Student: The target is a Glyoxalase/Bleomycin resistance protein/Dioxygenase superfamily protein from Bacteroidota: MSKLTVKTIDHVLISIPIGSRAEAVNFYTKILGFDYIAKDHTPTAEWFQLGDKQLHIREEENINNSESNRHLALVVENLEAAKTYLESQKIDISRSTKIEGRERIFFRDLWGNRFELVEIT

The starting minibinder is: NDDNDNQPDKPESPAAVRRSAAARRPLRLRMLQAMLPEVKAEIRRLRRALRAGRAGRAETARLRRKLRRQIRRKRQVIRRIRALLQ

Co-folded model of the target and the binder:
């Protein structure tokens, strides 16, 4: 019997406050430009395509996203272009030192969920 | 402002959490204000489709469900805008 054999991540789920669902779909599609996955039924989460993986966003009670440094790291082709765009949208950006040749920036969505952007050259 | 992912971070104080949320308020308000005309336009489109009376029973029920969702969304957007402006 082998140990748990994981091939890859299929999706990640993050949380937003109760009642924020439609607002989140708008932010992630229109501000961040994520591809929305439409469904014909009333889903428990809103789904977005990110390359060959998915981001799922679900409403949850008693969340405190801003109190955590927990984050997703997303690969972008052009970090300076991403930085310029986020600044144009008045989204605050923080930088970290390079780690092993990777430049990184961080931002938070409207509900405090933290994201890292990396450009792998 | 630099973060090092290899070092533990302390939780933010309640005051710092409030300041962080407040900093995001202008973008949230701008987004909600942009959403409102789009929701209103979709409500108008759905009402026109229902008034035309060309859909069968199943399609009419689907259009009515969509309309109810958009009306709820409109109310939520207006409430959120009002809350952010007070």
């Amino acid at each position: 019997m082998s140990k748990l054999t994981v091939k890859t991540i299929d999706h990640v789920l993050i949380s937003i406050p109760i009642g924020s669902r439609a607002e989140a779909v708008n932010f992630y599609t229109k501000i961040l430009g994520f591809d929305y996955i439409a469904k014909d039924h009333t889903p428990t989460a809103e789904w977005f395509q990110l390359g060959d993986k998915q981001l799922h966003i679900r409403e949850e009670e008693n969340i405190n996203n801003s109190e955590s440094n927990r984050h997703l790291a997303l690969v972008v082709e052009n970090l300076e272009a991403a930085k310029t765009y986020l600044e144009s949208q008045k989204i605050d950006i923080s930088r970290s030192t390079k780690i092993e040749g990777r430049e990184r920036i961080f931002f938070r969505d409207l509900w405090g969920n933290r994201f890292e952007l990396v450009e792998i050259t | 402002n630099d973060d090092n992912d290899n070092q533990p971070d302390k939780p933010e104080s309640p005051a710092a959490v409030r300041r962080s949320a407040a900093a995001r308020r202008p973008l949230r308000l701008r987004m909600l204000q942009a959403m409102l005309p789009e929701v209103k336009a979709e409500i108008r489109r759905l009402r026109r489709a229902l008034r035309a009376g060309r859909a069968g029973r199943a399609e009419t029920a689907r259009l009515r469900r969509k309309l109810r969702r958009q009306i709820r969304r409109k109310r939520q957007v207006i409430r959120r805008i009002r809350a952010l402006l007070q």

Tutor: Every structure and binding outcome here is computed rather than measured.

Student: Binder L32, in helix 1, rests against target E23. Is the L32I variant predicted to bind more tightly or more loosely?

Tutor: More loosely, so the starting sequence remains the working design. The variant cannot be placed reliably; perhaps isoleucine's branching near the backbone fits poorly here.

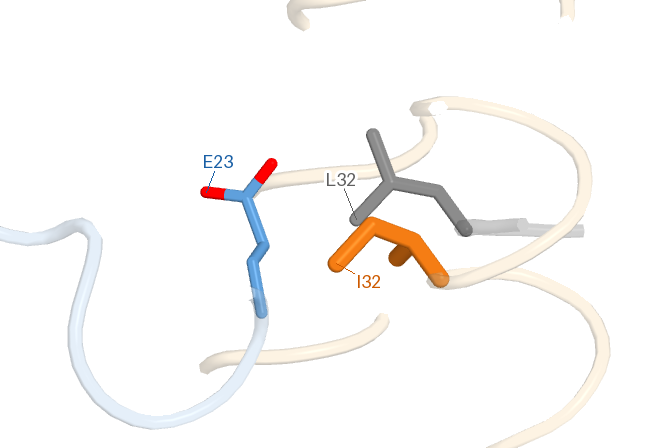
L32I beside target E23, with the old side chain gray, the new one orange and target residues blue. Only one of the repeated predictions is pictured each time, with dashes for its possible hydrogen bonds; the text counts only contacts that most of the models share.

Student: Binder loop residue E12 has no lasting target contact. Is E12D likely to gain or lose affinity?

Tutor: Likely to gain, and it joins the working design. D12 forms salt bridges with target R108 and R114, a hydrogen bond to S94 and a backbone hydrogen bond to N69. Binder K10 and P11 also gain contacts, suggesting that the shorter acid lets the loop settle against this basic patch.

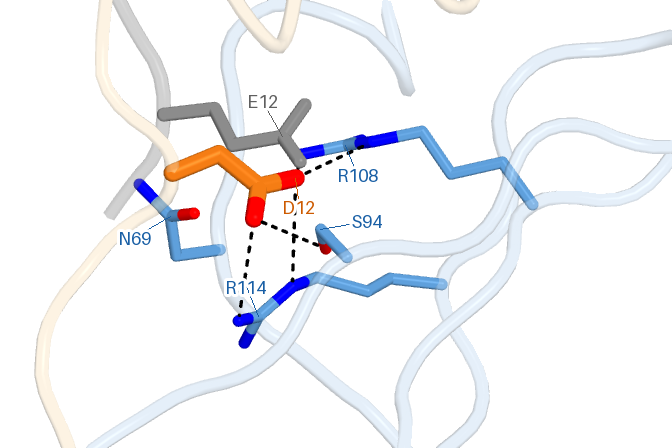
E12D with target N69, S94, R108 and R114, the old binder overlaid on the new pose.

Student: Binder R24, in helix 1, hydrogen-bonds to target S66 and contacts L110, but lies near positively charged R108. Is R24V a predicted upgrade?

Tutor: No, a downgrade, so R24 stays. Valine keeps target L110 but loses the hydrogen bond, and binder L27 loses its own L110 contact. Those losses probably outweigh any relief from repulsion.

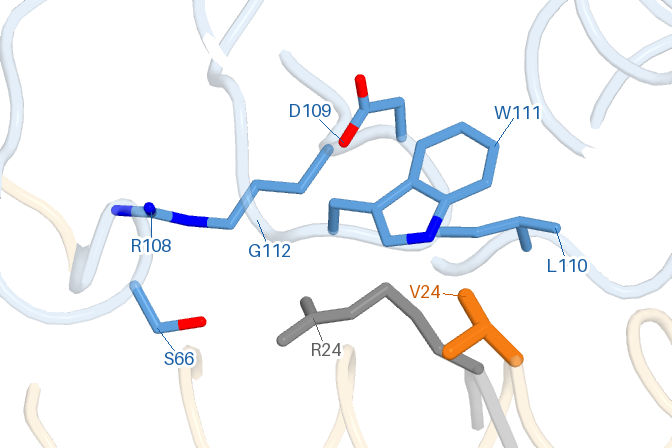
R24V with target S66, R108 and L110.

Student: Binder R30, in helix 1, only grazes target Q89 and K90. Does R30Q look favorable or unfavorable for binding?

Tutor: Unfavorable in the prediction, so R30 stays. Glutamine finds no stable partner, and binder M31 loses contact with target I31. The local contacts leave the cause unclear.

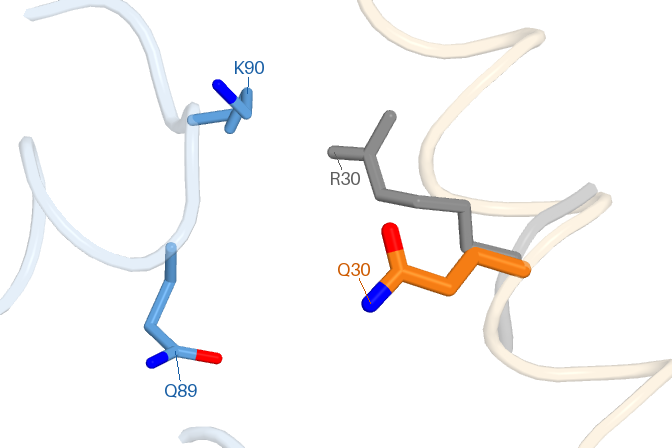
R30Q with target Q89 and K90.

Student: Binder R28, in helix 1, forms a salt bridge with target E23 and leans on L110. What does R28L do to the complex's predicted strength?

Tutor: It weakens it and is set aside. Leucine still meets target L110 but cannot pair with E23, so hydrophobic contact alone seems insufficient.

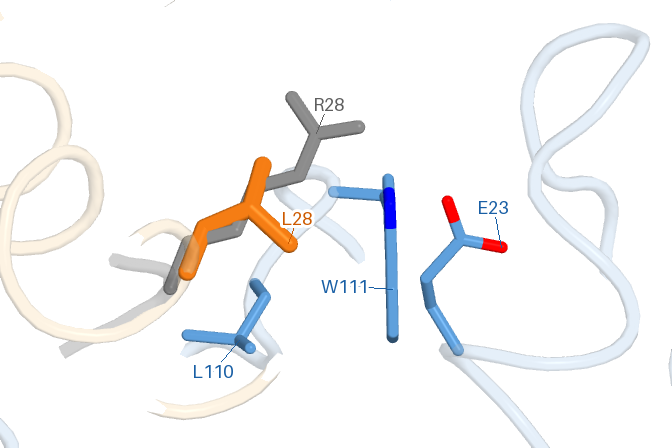
R28L with target E23, L110 and W111.

Student: Binder loop residue P11 sits against target N69. Is the P11Q variant modelled as tighter or looser than the working design?

Tutor: Looser, so P11 stays. Glutamine merely brushes target E67, and binder K10 and D12 lose backbone hydrogen bonds to the target. Proline's rigidity may hold the loop in position.

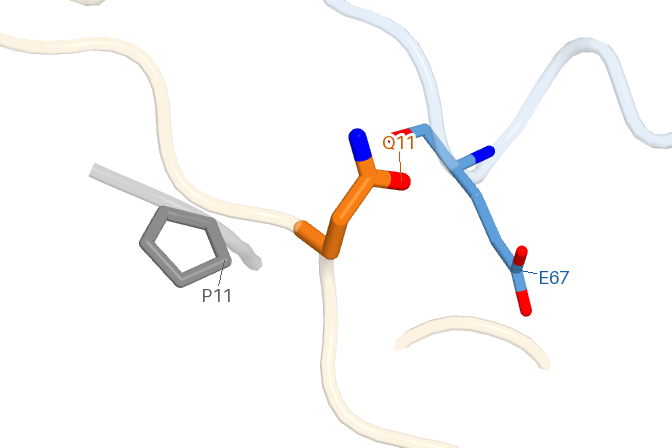
P11Q with target E67, the old binder overlaid on the new pose.

Student: Back at binder R28, which contacts target E23 and L110, is R28N likely to gain or lose affinity?

Tutor: Likely to lose a great deal, so it is dropped. No dependable bound arrangement emerges. Asparagine is polar, but probably too short to reach both partners.

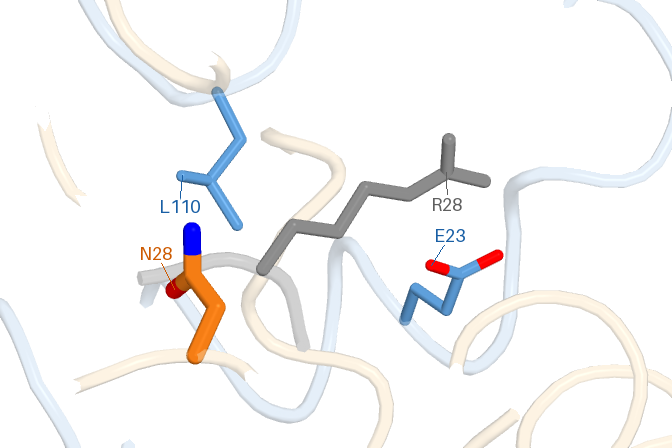
R28N overlaid on the earlier design's pose, with target E23 and L110.

Student: Binder M35, in helix 1, lies against target E23 and N26. Is M35R an expected upgrade?

Tutor: No, a large downgrade, so M35 stays. The variant's placement is uncertain. Despite the nearby acid, this spot on the target helix may need methionine's flexible, nonpolar packing more than a charge.

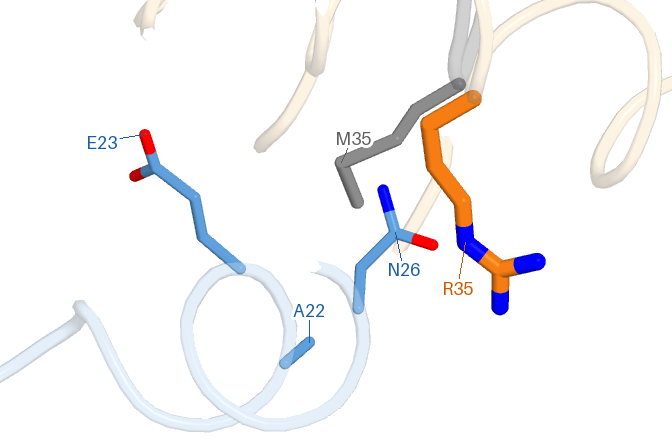
M35R with target A22, E23 and N26.

Student: Binder R73, in helix 2, touches target A22. Is R73V computed to be favorable or unfavorable?

Tutor: Favorable, and it joins E12D in the working design. Valine keeps the contact with target A22. A compact nonpolar group plausibly suits alanine's methyl, though no new contact explains the gain.

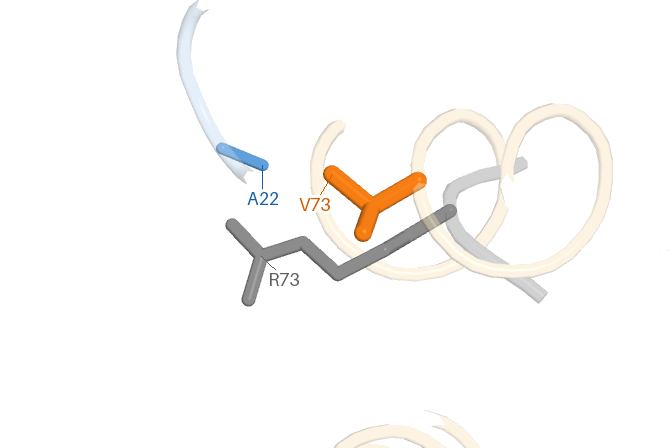
R73V with target A22.

Student: Binder loop residue K10 makes a backbone hydrogen bond to target S96 and touches T97. What does K10T do to predicted binding strength?

Tutor: Nothing notable, so K10 stays. Threonine makes a backbone hydrogen bond to target R114 instead, apparently an even trade.

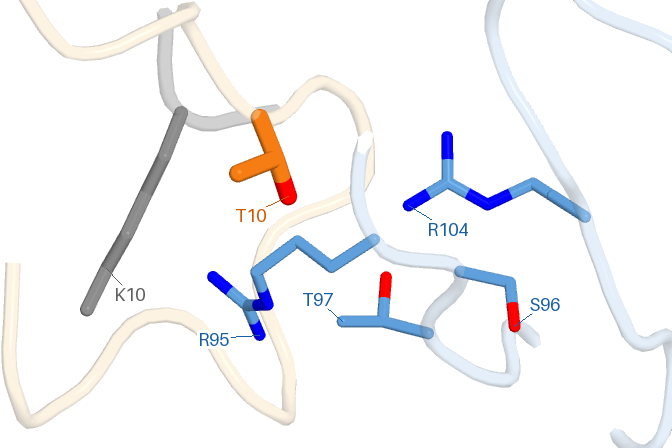
K10T with target R95, S96, T97 and R104.

Student: In the current working design, binder R28 contacts only target L110. Is the R28W variant predicted to be tighter or looser?

Tutor: Neither; computed affinity is about level, and the substitution is not kept. Tryptophan retains target L110 and hydrogen-bonds to E23, while binder K10 loses its bond to target S96. The gains and losses may cancel.

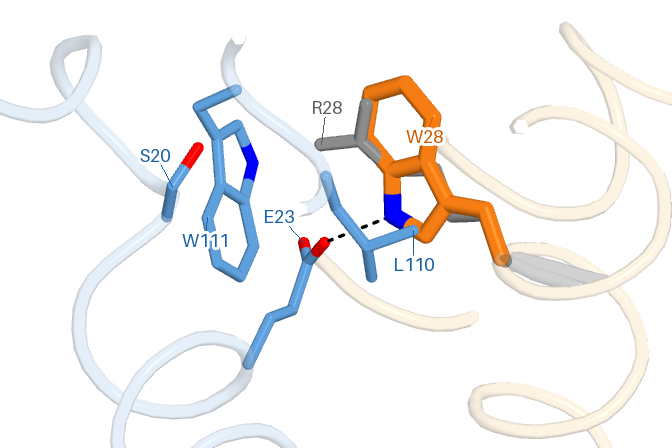
R28W with target S20, E23, L110 and W111.

Student: Binder P11 still rests on target N69. With V73 now in the binder, is P11Q likely to gain or lose affinity?

Tutor: Likely to lose again, so proline remains. Glutamine makes no lasting contact, and the links from binder D9 and K10 to target R104 and S96 disappear. This again suggests that proline organizes its neighbors.

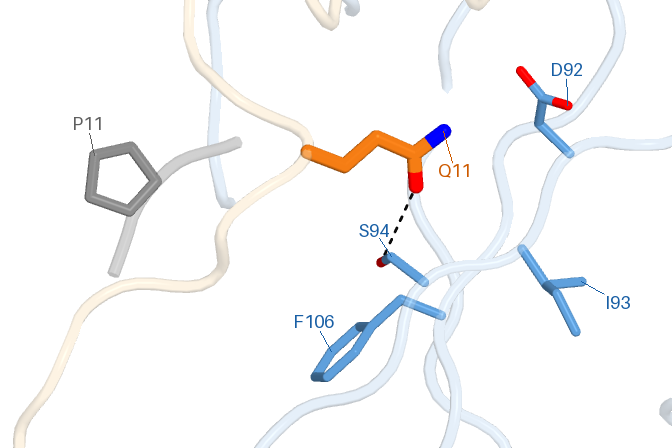
P11Q with target D92, I93, S94 and F106, the old binder overlaid on the new pose.

Student: Binder loop residue D9 forms a salt bridge with target R104 but sits near acidic E116. Is D9S a predicted upgrade?

Tutor: No, a sideways move, so D9 stays. Serine only skims target residues including R104 and R114. Removing an attraction and a repulsion together probably balances out.

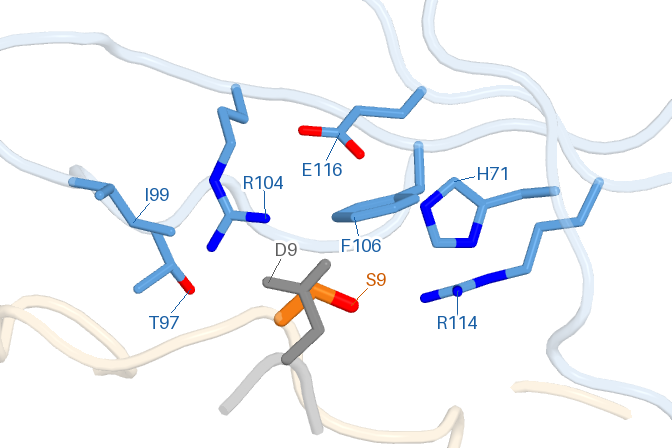
D9S with target H71, I99, R104, F106, R114 and E116.

Student: Binder K10 has its backbone bond to target S96 and its contact with T97. Is K10R expected to be favorable or unfavorable?

Tutor: Neither; it looks neutral, and lysine remains. Arginine makes only glancing contact with target R114. As with threonine, the side chain's identity seems to matter little.

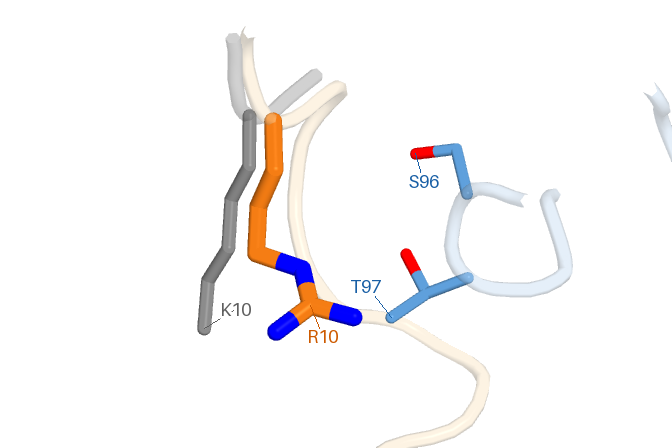
K10R with target S96 and T97.

Student: Binder R28 still leans on target L110. What does R28Y do to the modelled strength of the complex?

Tutor: It strengthens it and enters the working design. Tyrosine hydrogen-bonds to target E23 and W111 and nestles against both, as well as L110. Its ring and hydroxyl probably combine the reach asparagine lacks with the polarity leucine lacks, while fitting better than tryptophan.

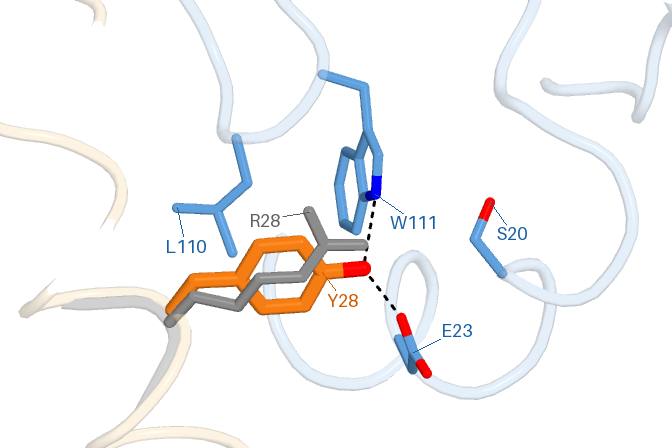
R28Y with target S20, E23, L110 and W111.

Student: Binder L27, in helix 1, contacts target I91 and L110. Is the L27V variant predicted to be tighter or looser?

Tutor: Neither, so L27 stays. Valine keeps target L110 and trades I91 for K90, while contacts shift elsewhere. The smaller hydrophobic side chain appears adequate.

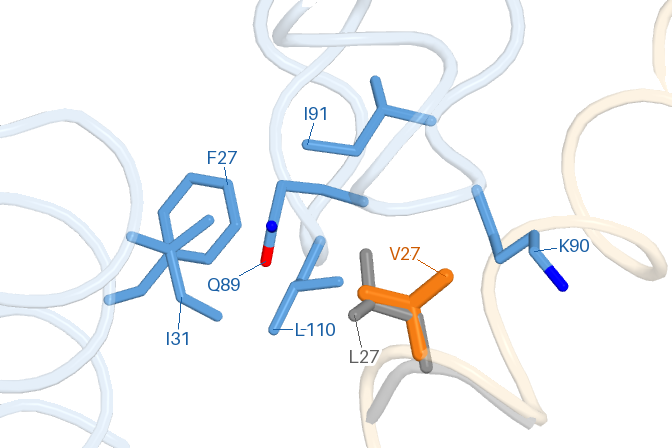
L27V with target K90, I91 and L110.

Student: Which design ranks best overall?

Tutor: The E12D/R28Y/R73V variant, predicted to bind far better than the start, with a confidently modelled interface: NDDNDNQPDKPDSPAAVRRSAAARRPLYLRMLQAMLPEVKAEIRRLRRALRAGRAGRAETARLRRKLRRQIRVKRQVIRRIRALLQ

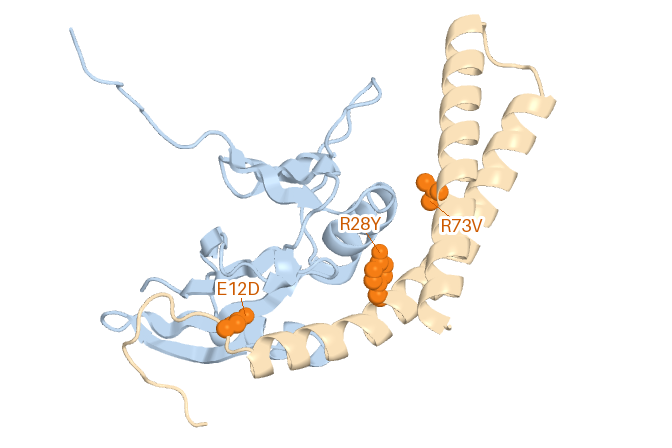
The final complex, with the target pale blue, the binder pale orange and the E12D/R28Y/R73V side chains as orange spheres.

Student: What does this target want from a binder?

Tutor: In the binder's loop, the predictions favor a short acid at 12, facing target R108 and R114, and proline at 11. Positions 9 and 10 tolerate the substitutions tried.

In helix 1, they favor tyrosine at 28, offering packing and hydrogen bonds among target E23, L110 and W111. Arginine suits 24, where it reaches target S66, and leucine or valine suits 27. Binder M31, L32 and M35 supply nonpolar packing along the target helix bearing E23. In helix 2, valine is preferred at 73, against target A22. Binder R19, E38 and R80 add salt bridges to target D92, K30 and E23, respectively, though no variant tests them.

The predictions argue most strongly against asparagine at binder position 28 and arginine at 35. They also disfavor glutamine at 11 or 30, valine at 24, leucine at 28 and isoleucine at 32.